# Substitutions in a minibinder directed against adenylate kinase

Adenylate kinase is the enzyme that interconverts ATP and AMP with two molecules of ADP. The site considered here was a broad surface, formed mostly by helices and loops, on which charged side chains lay alongside hydrophobic patches. All structures and effects on binding were computed rather than measured.

Target sequence: MMRLVFLGPPGAGKGTQAKILSESLNIPHISTGDIFRYNIENKTELGREASEFMNRGFLVPDKITNAMVLNRLSMDDCKNGYILDGYPRTINQAEFLDSMQEINHAVYFYLRDEIAIERLMSRAKQESRSDDSPEVIKNRLQVYKEQTQPLINYYKERGTLLEIDAGAGITMISKDVRRALKLS

Starting binder sequence: MKTIKEMLIEAVDRLTPMENVKTNGKVGGGVITDEGFFYSAEDIKAGKMSKDELFDMFADLNAALQ

Modelled complex:
């Protein structure tokens, strides 16, 4: 049983590691975006409720987001665990998740700013992006860290946080994740 | 009626309070995907983000702006 939450800034390779582990453990990699897309495109009751808010230019309330997440985690393919990506993003969402599911670990992929900026600048160059600057990227990374730090503290205080240095190569990071989860 | 693209553009232009980019004549910041791809408001409007990227970024901003 492996119910996991993945955390990490842009450029940490969180999604790549989630795919690798998902395939290795045969558990689904579930993003919040996938959950929204499924419900909206298939016009589920929750998707219609979310669409009503979006069509009026409002944010989708957490009540709806939380219900979508819970419904997804209750499906048969989640019976052996899952990797949840992009949710929770707030303390309130984390508390809701813990009230309904026993999360085994929150895996935090940390990355030094200098490395993150280098990776993000390299990707911007490949996409021929204009207007990208190290200062803009650095500021967005700082916003991410400020918004995510309470969530990291939440899982650390509960003893479920695993910290992984994402500065290494993909294969080494994957080995570090498996070692931290005691899967080797 | 707002689309996910319009909501993201508004967030980039209005709800990115930590950047003073507008004073330099730029439209503002943008969004950065988990894979590290940066999209400005103009990029989003031009349809450069995939549907998966749009929904992932919407979900992130929706949670952050609650």
């Amino acid at each position: 049983m492996m119910r996991l939450v993945f955390l990490g800034p842009p450029g940490a390779g969180k999604g790549t590691q989630a795919k690798i582990l998902s395939e290795s453990l045969n558990i689904p990699h579930i993003s919040t975006g996938d959950i929204f897309r499924y419900n909206i495109e298939n016009k589920t009751e929750l998707g219609r409720e979310a669409s009503e808010f979006m069509n009026r230019g409002f944010l989708v309330p957490d009540k709806i987001t939380n219900a979508m997440v819970l419904n997804r985690l209750s499906m048969d393919d989640c019976k052996n665990g899952y990797i949840l990506d992009g949710y929770p993003r707030t303390i309130n969402q984390a508390e809701f998740l813990d009230s309904m599911q026993e999360i085994n670990h929150a895996v935090y992929f940390y990355l030094r700013d200098e490395i993150a900026i280098e990776r993000l600048m390299s990707r911007a160059k490949q996409e021929s992006r204009s207007d990208d600057s190290p200062e803009v990227i650095k500021n967005r990374l700082q916003v991410y860290k400020e918004q995510t730090q309470p969530l990291i503290n939440y899982y650390k205080e509960r003893g479920t946080l695993l910290e992984i240095d994402a500065g290494a190569g993909i294969t080494m990071i994957s080995k570090d994740v498996r070692r931290a989860l005691k899967l080797s | 009626m707002k689309t996910i693209k319009e909501m993201l553009i508004e967030a980039v232009d209005r709800l990115t309070p930590m950047e003073n980019v507008k004073t330099n004549g730029k439209v503002g910041g943008g969004v950065i995907t988990d894979e590290g791809f940066f999209y400005s408001a103009e990029d989003i409007k031009a349809g450069k983000m995939s549907k998966d990227e749009l929904f992932d970024m919407f979900a992130d901003l929706n949670a952050a702006l609650q």

In the 66-residue starting design, helix 3 lay against target F36, R37, L59 and V60, while two strands and their neighbouring loops reached target P10, K14, R123, R129 and R140. Each variant was made from the running best and compared with it.

## G30→A

Predicted affinity for the G30→A variant went down. The backbone of this loop glycine had hydrogen-bonded to target R140, whereas alanine only grazed that residue. The added methyl group may have hindered the loop geometry needed for the bond. Glycine was retained.

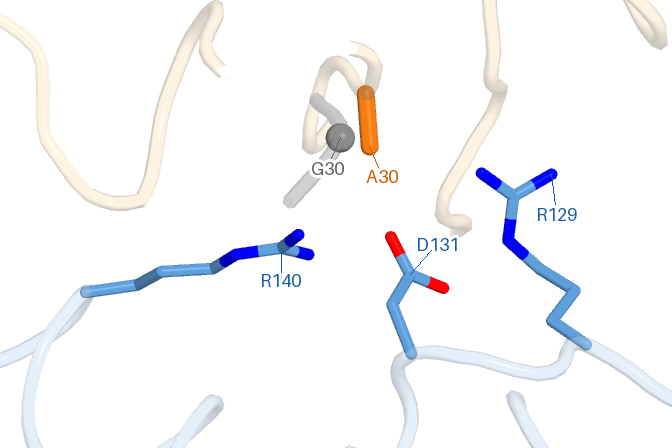
G30→A near target R129, D131 and R140, with the old residue in gray, the new in orange and the target's residues in blue. Only one of the repeated predictions is pictured each time, with dashes for its possible hydrogen bonds; a bond that most other predictions lack is treated as absent in the text.

## F37→H + F55→Y

Of the running best and the F37→H + F55→Y variant, the better predicted binder was the variant. On strand 2, histidine preserved the packing against target R123 and E127 and added a hydrogen bond to E127. On helix 3, tyrosine still met target G33, F36 and R37 but also reached I40 and E41. Both rings brought polar groups towards glutamates, although the gain could not be assigned to either alone. Both were carried forward.

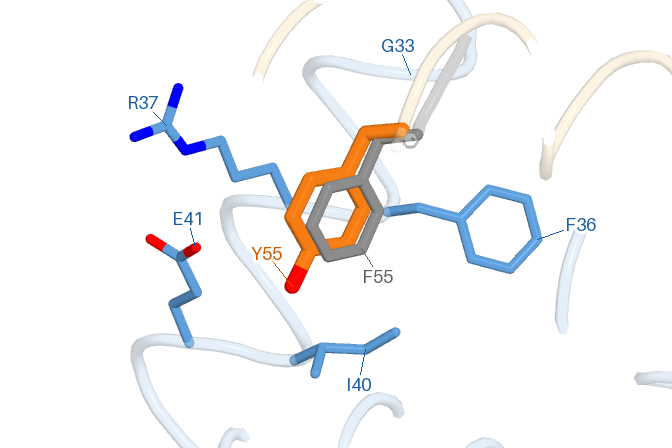
F55→Y beside target G33, F36, R37, I40 and E41.

## E19→Y

E19→Y improved modelled binding. The helix 1 glutamate had made no lasting contact, whereas tyrosine rested against target R140 and V143, whose aliphatic portions plausibly suited a ring. The binder also shifted: its K2 left target N55, its I4 met target I40 and E41, and its M7 reached I40. The benefit may therefore have been partly indirect. This variant became the running best.

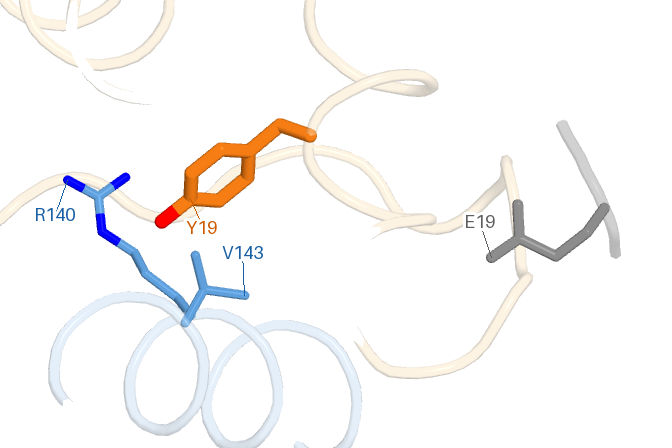
E19→Y with target R140 and V143, the old binder superposed on the new pose.

## A41→V

In this model, A41→V appeared to weaken binding. Neither residue at this helix 2 position steadily engaged the target, but the pose moved. Binder I4 and M7 lost their recently acquired contacts, while binder K2 and R14 met target N55 and G57, respectively. The effect was presumably indirect, and alanine was kept.

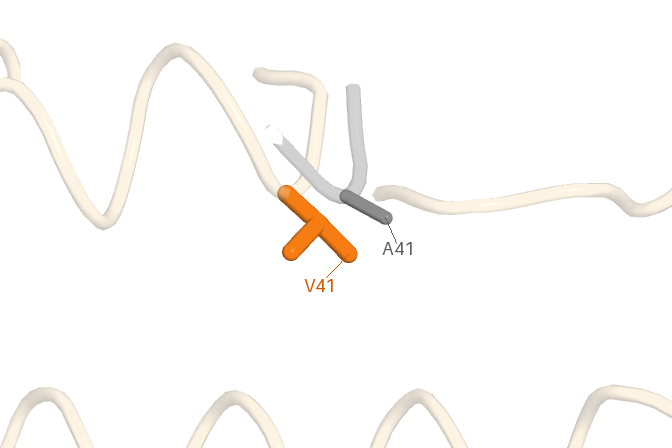
A41→V, with no target residue near enough to be drawn.

## D52→V + L65→E

Predicted affinity fell sharply with D52→V + L65→E, both on helix 3. Valine gave up the aspartate's salt bridge to target R37. Glutamate at binder position 65 still touched target L59, but placed a charge against a hydrophobic side chain. Either could have been costly, and the pair was discarded.

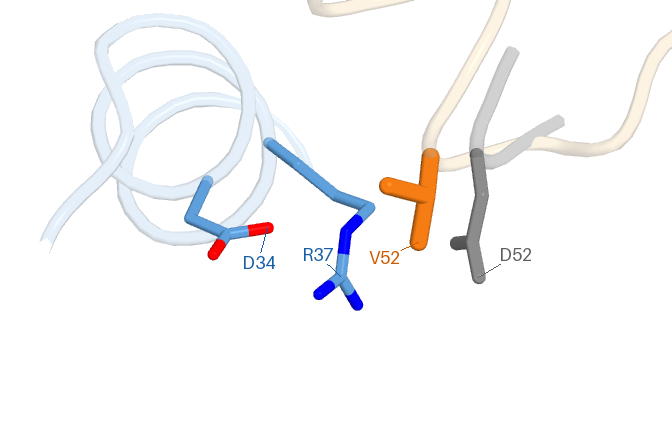
D52→V near target D34 and R37.

## E35→D + Y55→F

Neither the running best nor the E35→D + Y55→F variant was clearly the better predicted binder. Binder loop residue 35 bonded to target R123 through its backbone, which the shorter side chain left intact. Phenylalanine lost the tyrosine's hydrogen bond to target E41 but stayed against G33, F36 and R37. Neither substitution was adopted.

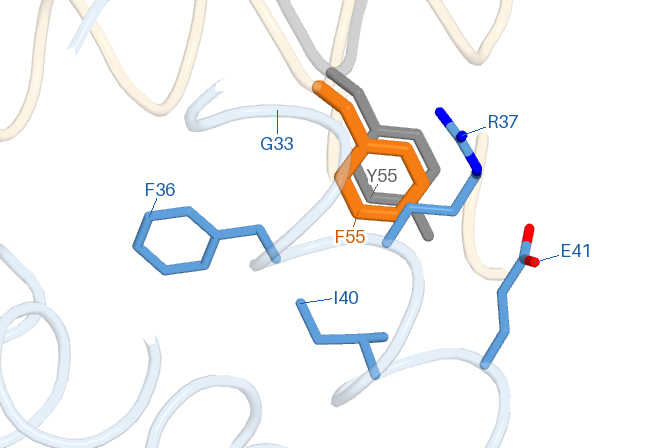
Y55→F among target G33, F36, R37, I40 and E41.

## Y19→L + A59→Y

Y19→L + A59→Y left computed binding about where it was. Leucine gave up the packing against target R140 and V143. On helix 3, tyrosine kept the alanine's contacts with target T32 and F36, extended to T65, G86, Y87 and R89, and hydrogen-bonded to Q93. A loss and a gain may have cancelled, and the running best stood.

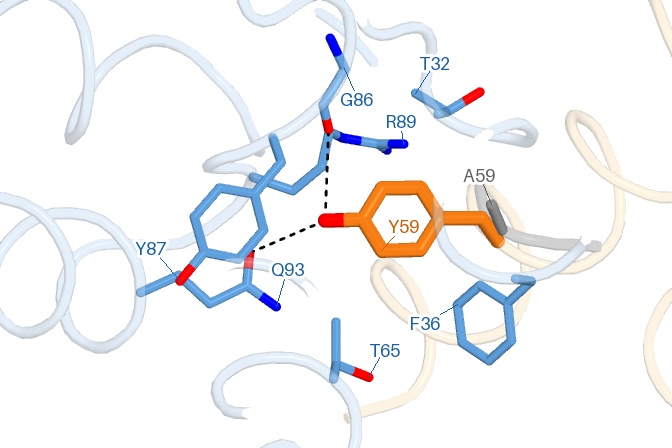
A59→Y with target T32, F36, T65, G86, Y87, R89 and Q93.

## H37→E

In the model, H37→E made binding no better or worse. Glutamate replaced the hydrogen bond to target E127 with a close approach of like charges, but formed a salt bridge to target R129 that may have compensated. Histidine remained.

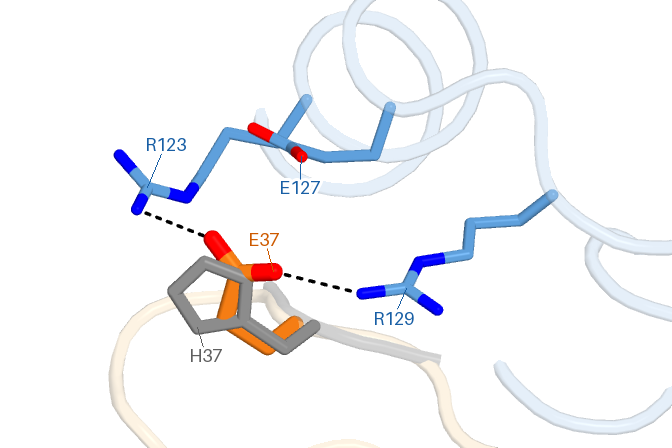
H37→E beside target R123, E127 and R129.

## F38→S

Predicted affinity for F38→S stayed about the same. The strand 2 phenylalanine had lain against target R129, S133 and V136. Serine instead hydrogen-bonded to target D132 and, through its backbone, to R129, suggesting that polar contacts could stand in for the ring. It was not carried forward.

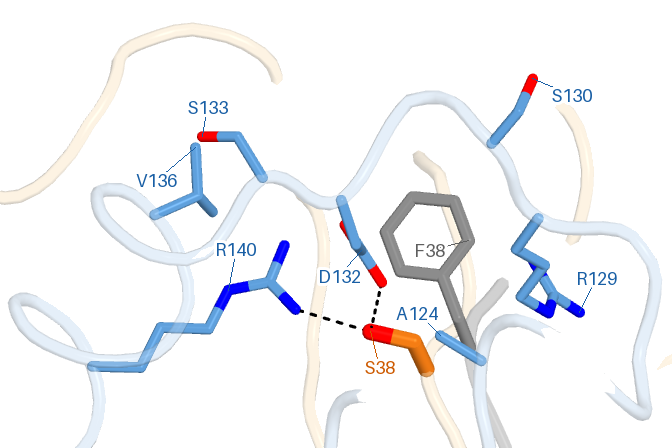
F38→S amid target residues including R129, D132, S133 and V136.

## H37→Y + K51→E

Between the running best and H37→Y + K51→E, the predictions favored neither. Tyrosine lay against target R123 and E127 without the histidine's hydrogen bond. The charge reversal on helix 3 exchanged a salt bridge to target E41 for one to R37; with both charges nearby, either sign could find a partner. The running best was unchanged.

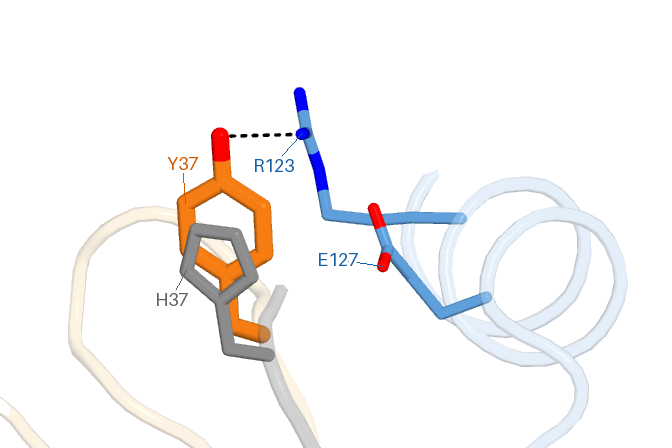
H37→Y next to target R123 and E127.

## N24→H

N24→H had no clear effect on modelled binding. The loop asparagine only brushed target N139, and histidine did little more with N139 and R140, consistent with a peripheral position. Asparagine stayed.

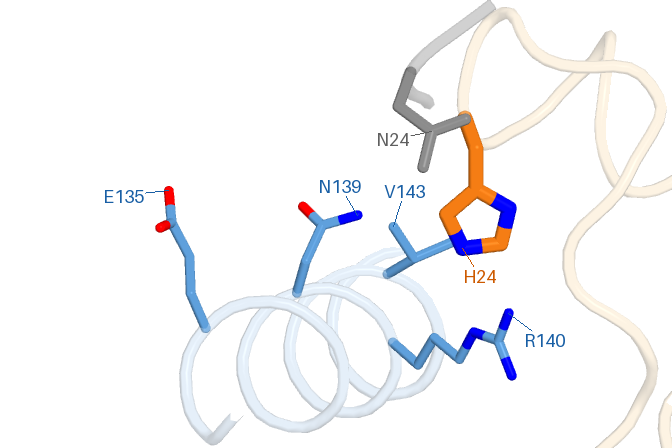
N24→H near target E135, N139, R140 and V143.

## T23→F + D56→L

In this model, T23→F + D56→L left the binder far worse at binding. The helix 1 threonine had hydrogen-bonded to target N139 and touched V143, whereas phenylalanine met V136. On helix 3, leucine lay against target G33 but could not reproduce the aspartate's hydrogen bond to S31. Binder I4 and M7 also lost their hold on target I40. Replacing hydrogen-bonding groups with hydrophobic bulk was a plausible cause at either position, and both substitutions were dropped.

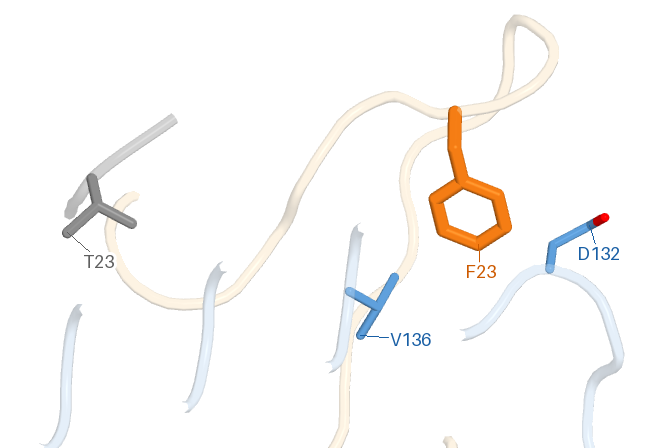
T23→F with target D132 and V136, the old binder superposed on the new pose.

## L15→Y + D60→E

Predicted affinity dropped steeply for L15→Y + D60→E. On helix 1, tyrosine kept the contact with target L59, bonded to its backbone and reached target F58. On helix 3, aspartate had bridged target R89 and R140, but the longer glutamate held only R89. The pose shifted, again drawing binder I4 and M7 away from target I40. Extra size at either position may have unsettled the fit despite the new contacts. Neither was kept.

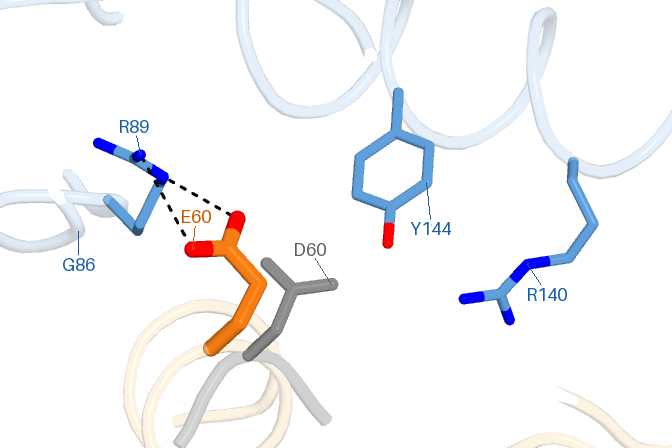
D60→E among target G86, R89, R140 and Y144.

## M7→I + H37→R

The running best and M7→I + H37→R were predicted to bind about equally. On helix 1, methionine had spanned target I40, S51, M54 and N55; isoleucine touched only M54, which binder L8 now also met. Arginine rested against target E127 without the former hydrogen bond. The contacts did not explain why these losses were tolerated. The running best was retained.

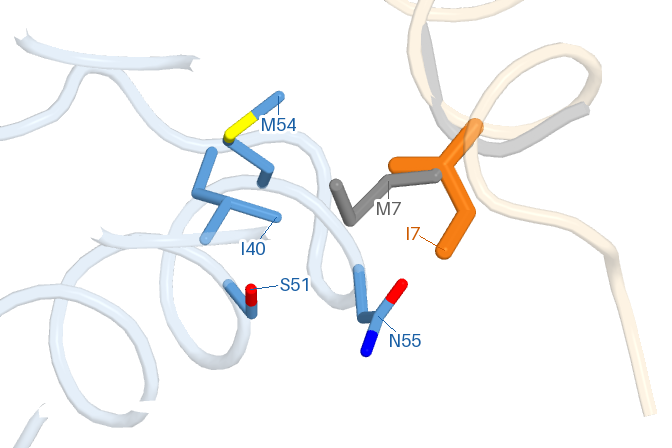
M7→I beside target I40, S51, M54 and N55.

## D56→N

D56→N did not appreciably move computed binding. Asparagine preserved the hydrogen bond to target S31, added one to the backbone of G33 and removed a like charge near target D34. The negative charge thus seemed dispensable, although aspartate stayed in the design.

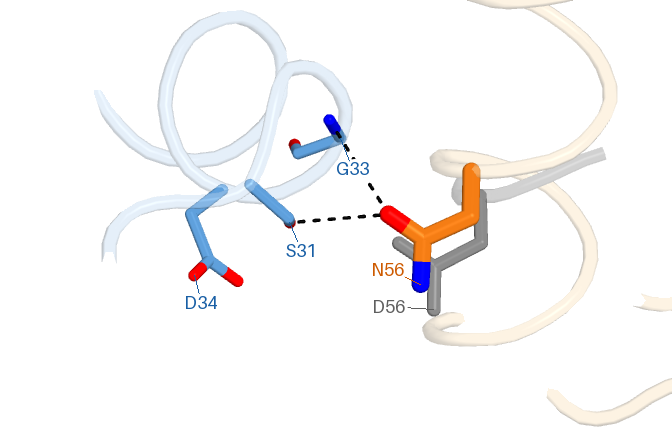
D56→N with target S31, G33 and D34.

## N20→E

In the model, N20→E appeared to strengthen binding. The helix 1 asparagine had scarcely reached target N139, and glutamate made no persistent contact, so direct interactions offered no explanation. Nearby, binder Y19 moved from target V143 to a hydrogen bond with Q147, and binder K26 settled against V143, hinting at an indirect effect. The substitution was carried forward.

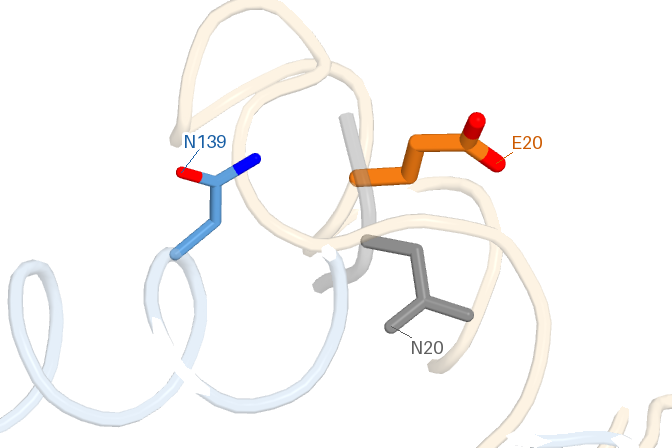
N20→E near target N139.

## Y55→F

Predicted affinity for Y55→F alone was essentially unchanged. Phenylalanine again lost the hydrogen bond to target E41 while covering G33, F36, R37 and I40. The hydroxyl therefore seemed to add little in this background. Tyrosine was retained.

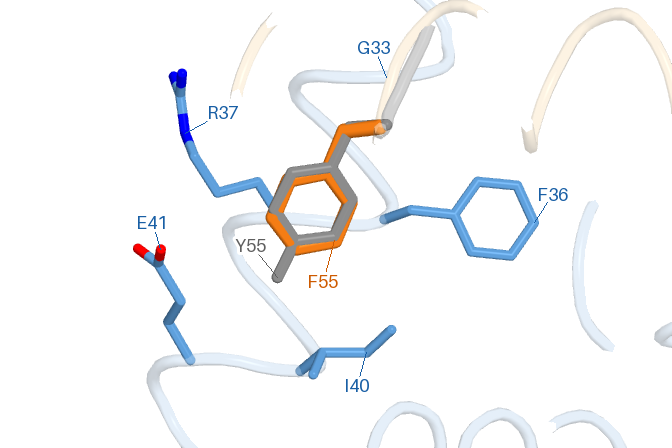
Y55→F against target G33, F36, R37, I40 and E41.

## E19→Y + N20→E + F37→H + F55→Y

The best design overall carried these four substitutions. It was predicted to bind far better than the starting design, and its interface was modelled with confidence.

Final binder sequence: MKTIKEMLIEAVDRLTPMYEVKTNGKVGGGVITDEGHFYSAEDIKAGKMSKDELYDMFADLNAALQ

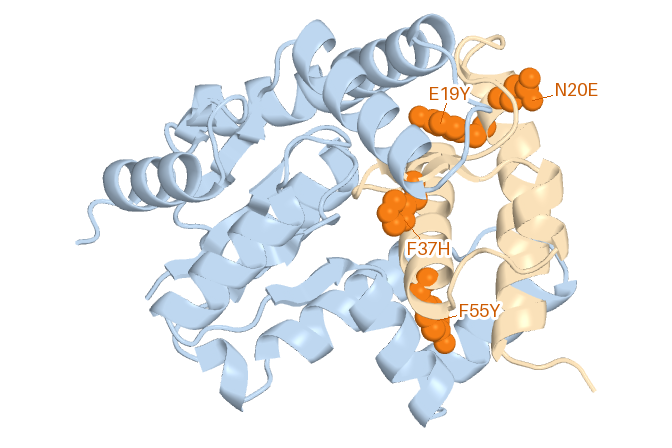
The final complex, with the target in pale blue, the binder in pale orange and the side chains that differ from the start as orange spheres.

## What the predictions favored

Binder helix 3 carried much of the interface. The predictions favored a design with an aromatic ring at position 55, either tyrosine or phenylalanine, and hydrophobic F58 and L65 against the patch formed by target F36, M54, L59 and V60. Short polar residues completed this face: binder D52 for target R37, binder D60 for target R89, and aspartate or asparagine at binder position 56 for target S31.

Elsewhere on the binder, they favored glycine at position 30, alanine over valine at 41, tyrosine over glutamate at 19, and glutamate over asparagine at 20. Positions 24, 35, 37, 38 and 51 tolerated the alternatives tried.

The predictions argued against enlarging binder G30 or A41, and against the pairs D52→V + L65→E, T23→F + D56→L and L15→Y + D60→E, although no member of these pairs was tested alone. Every variant that pulled binder I4 away from target I40 and E41 was predicted to bind worse, which suggested preserving the placement of helix 1 even when a substitution offers new local contacts.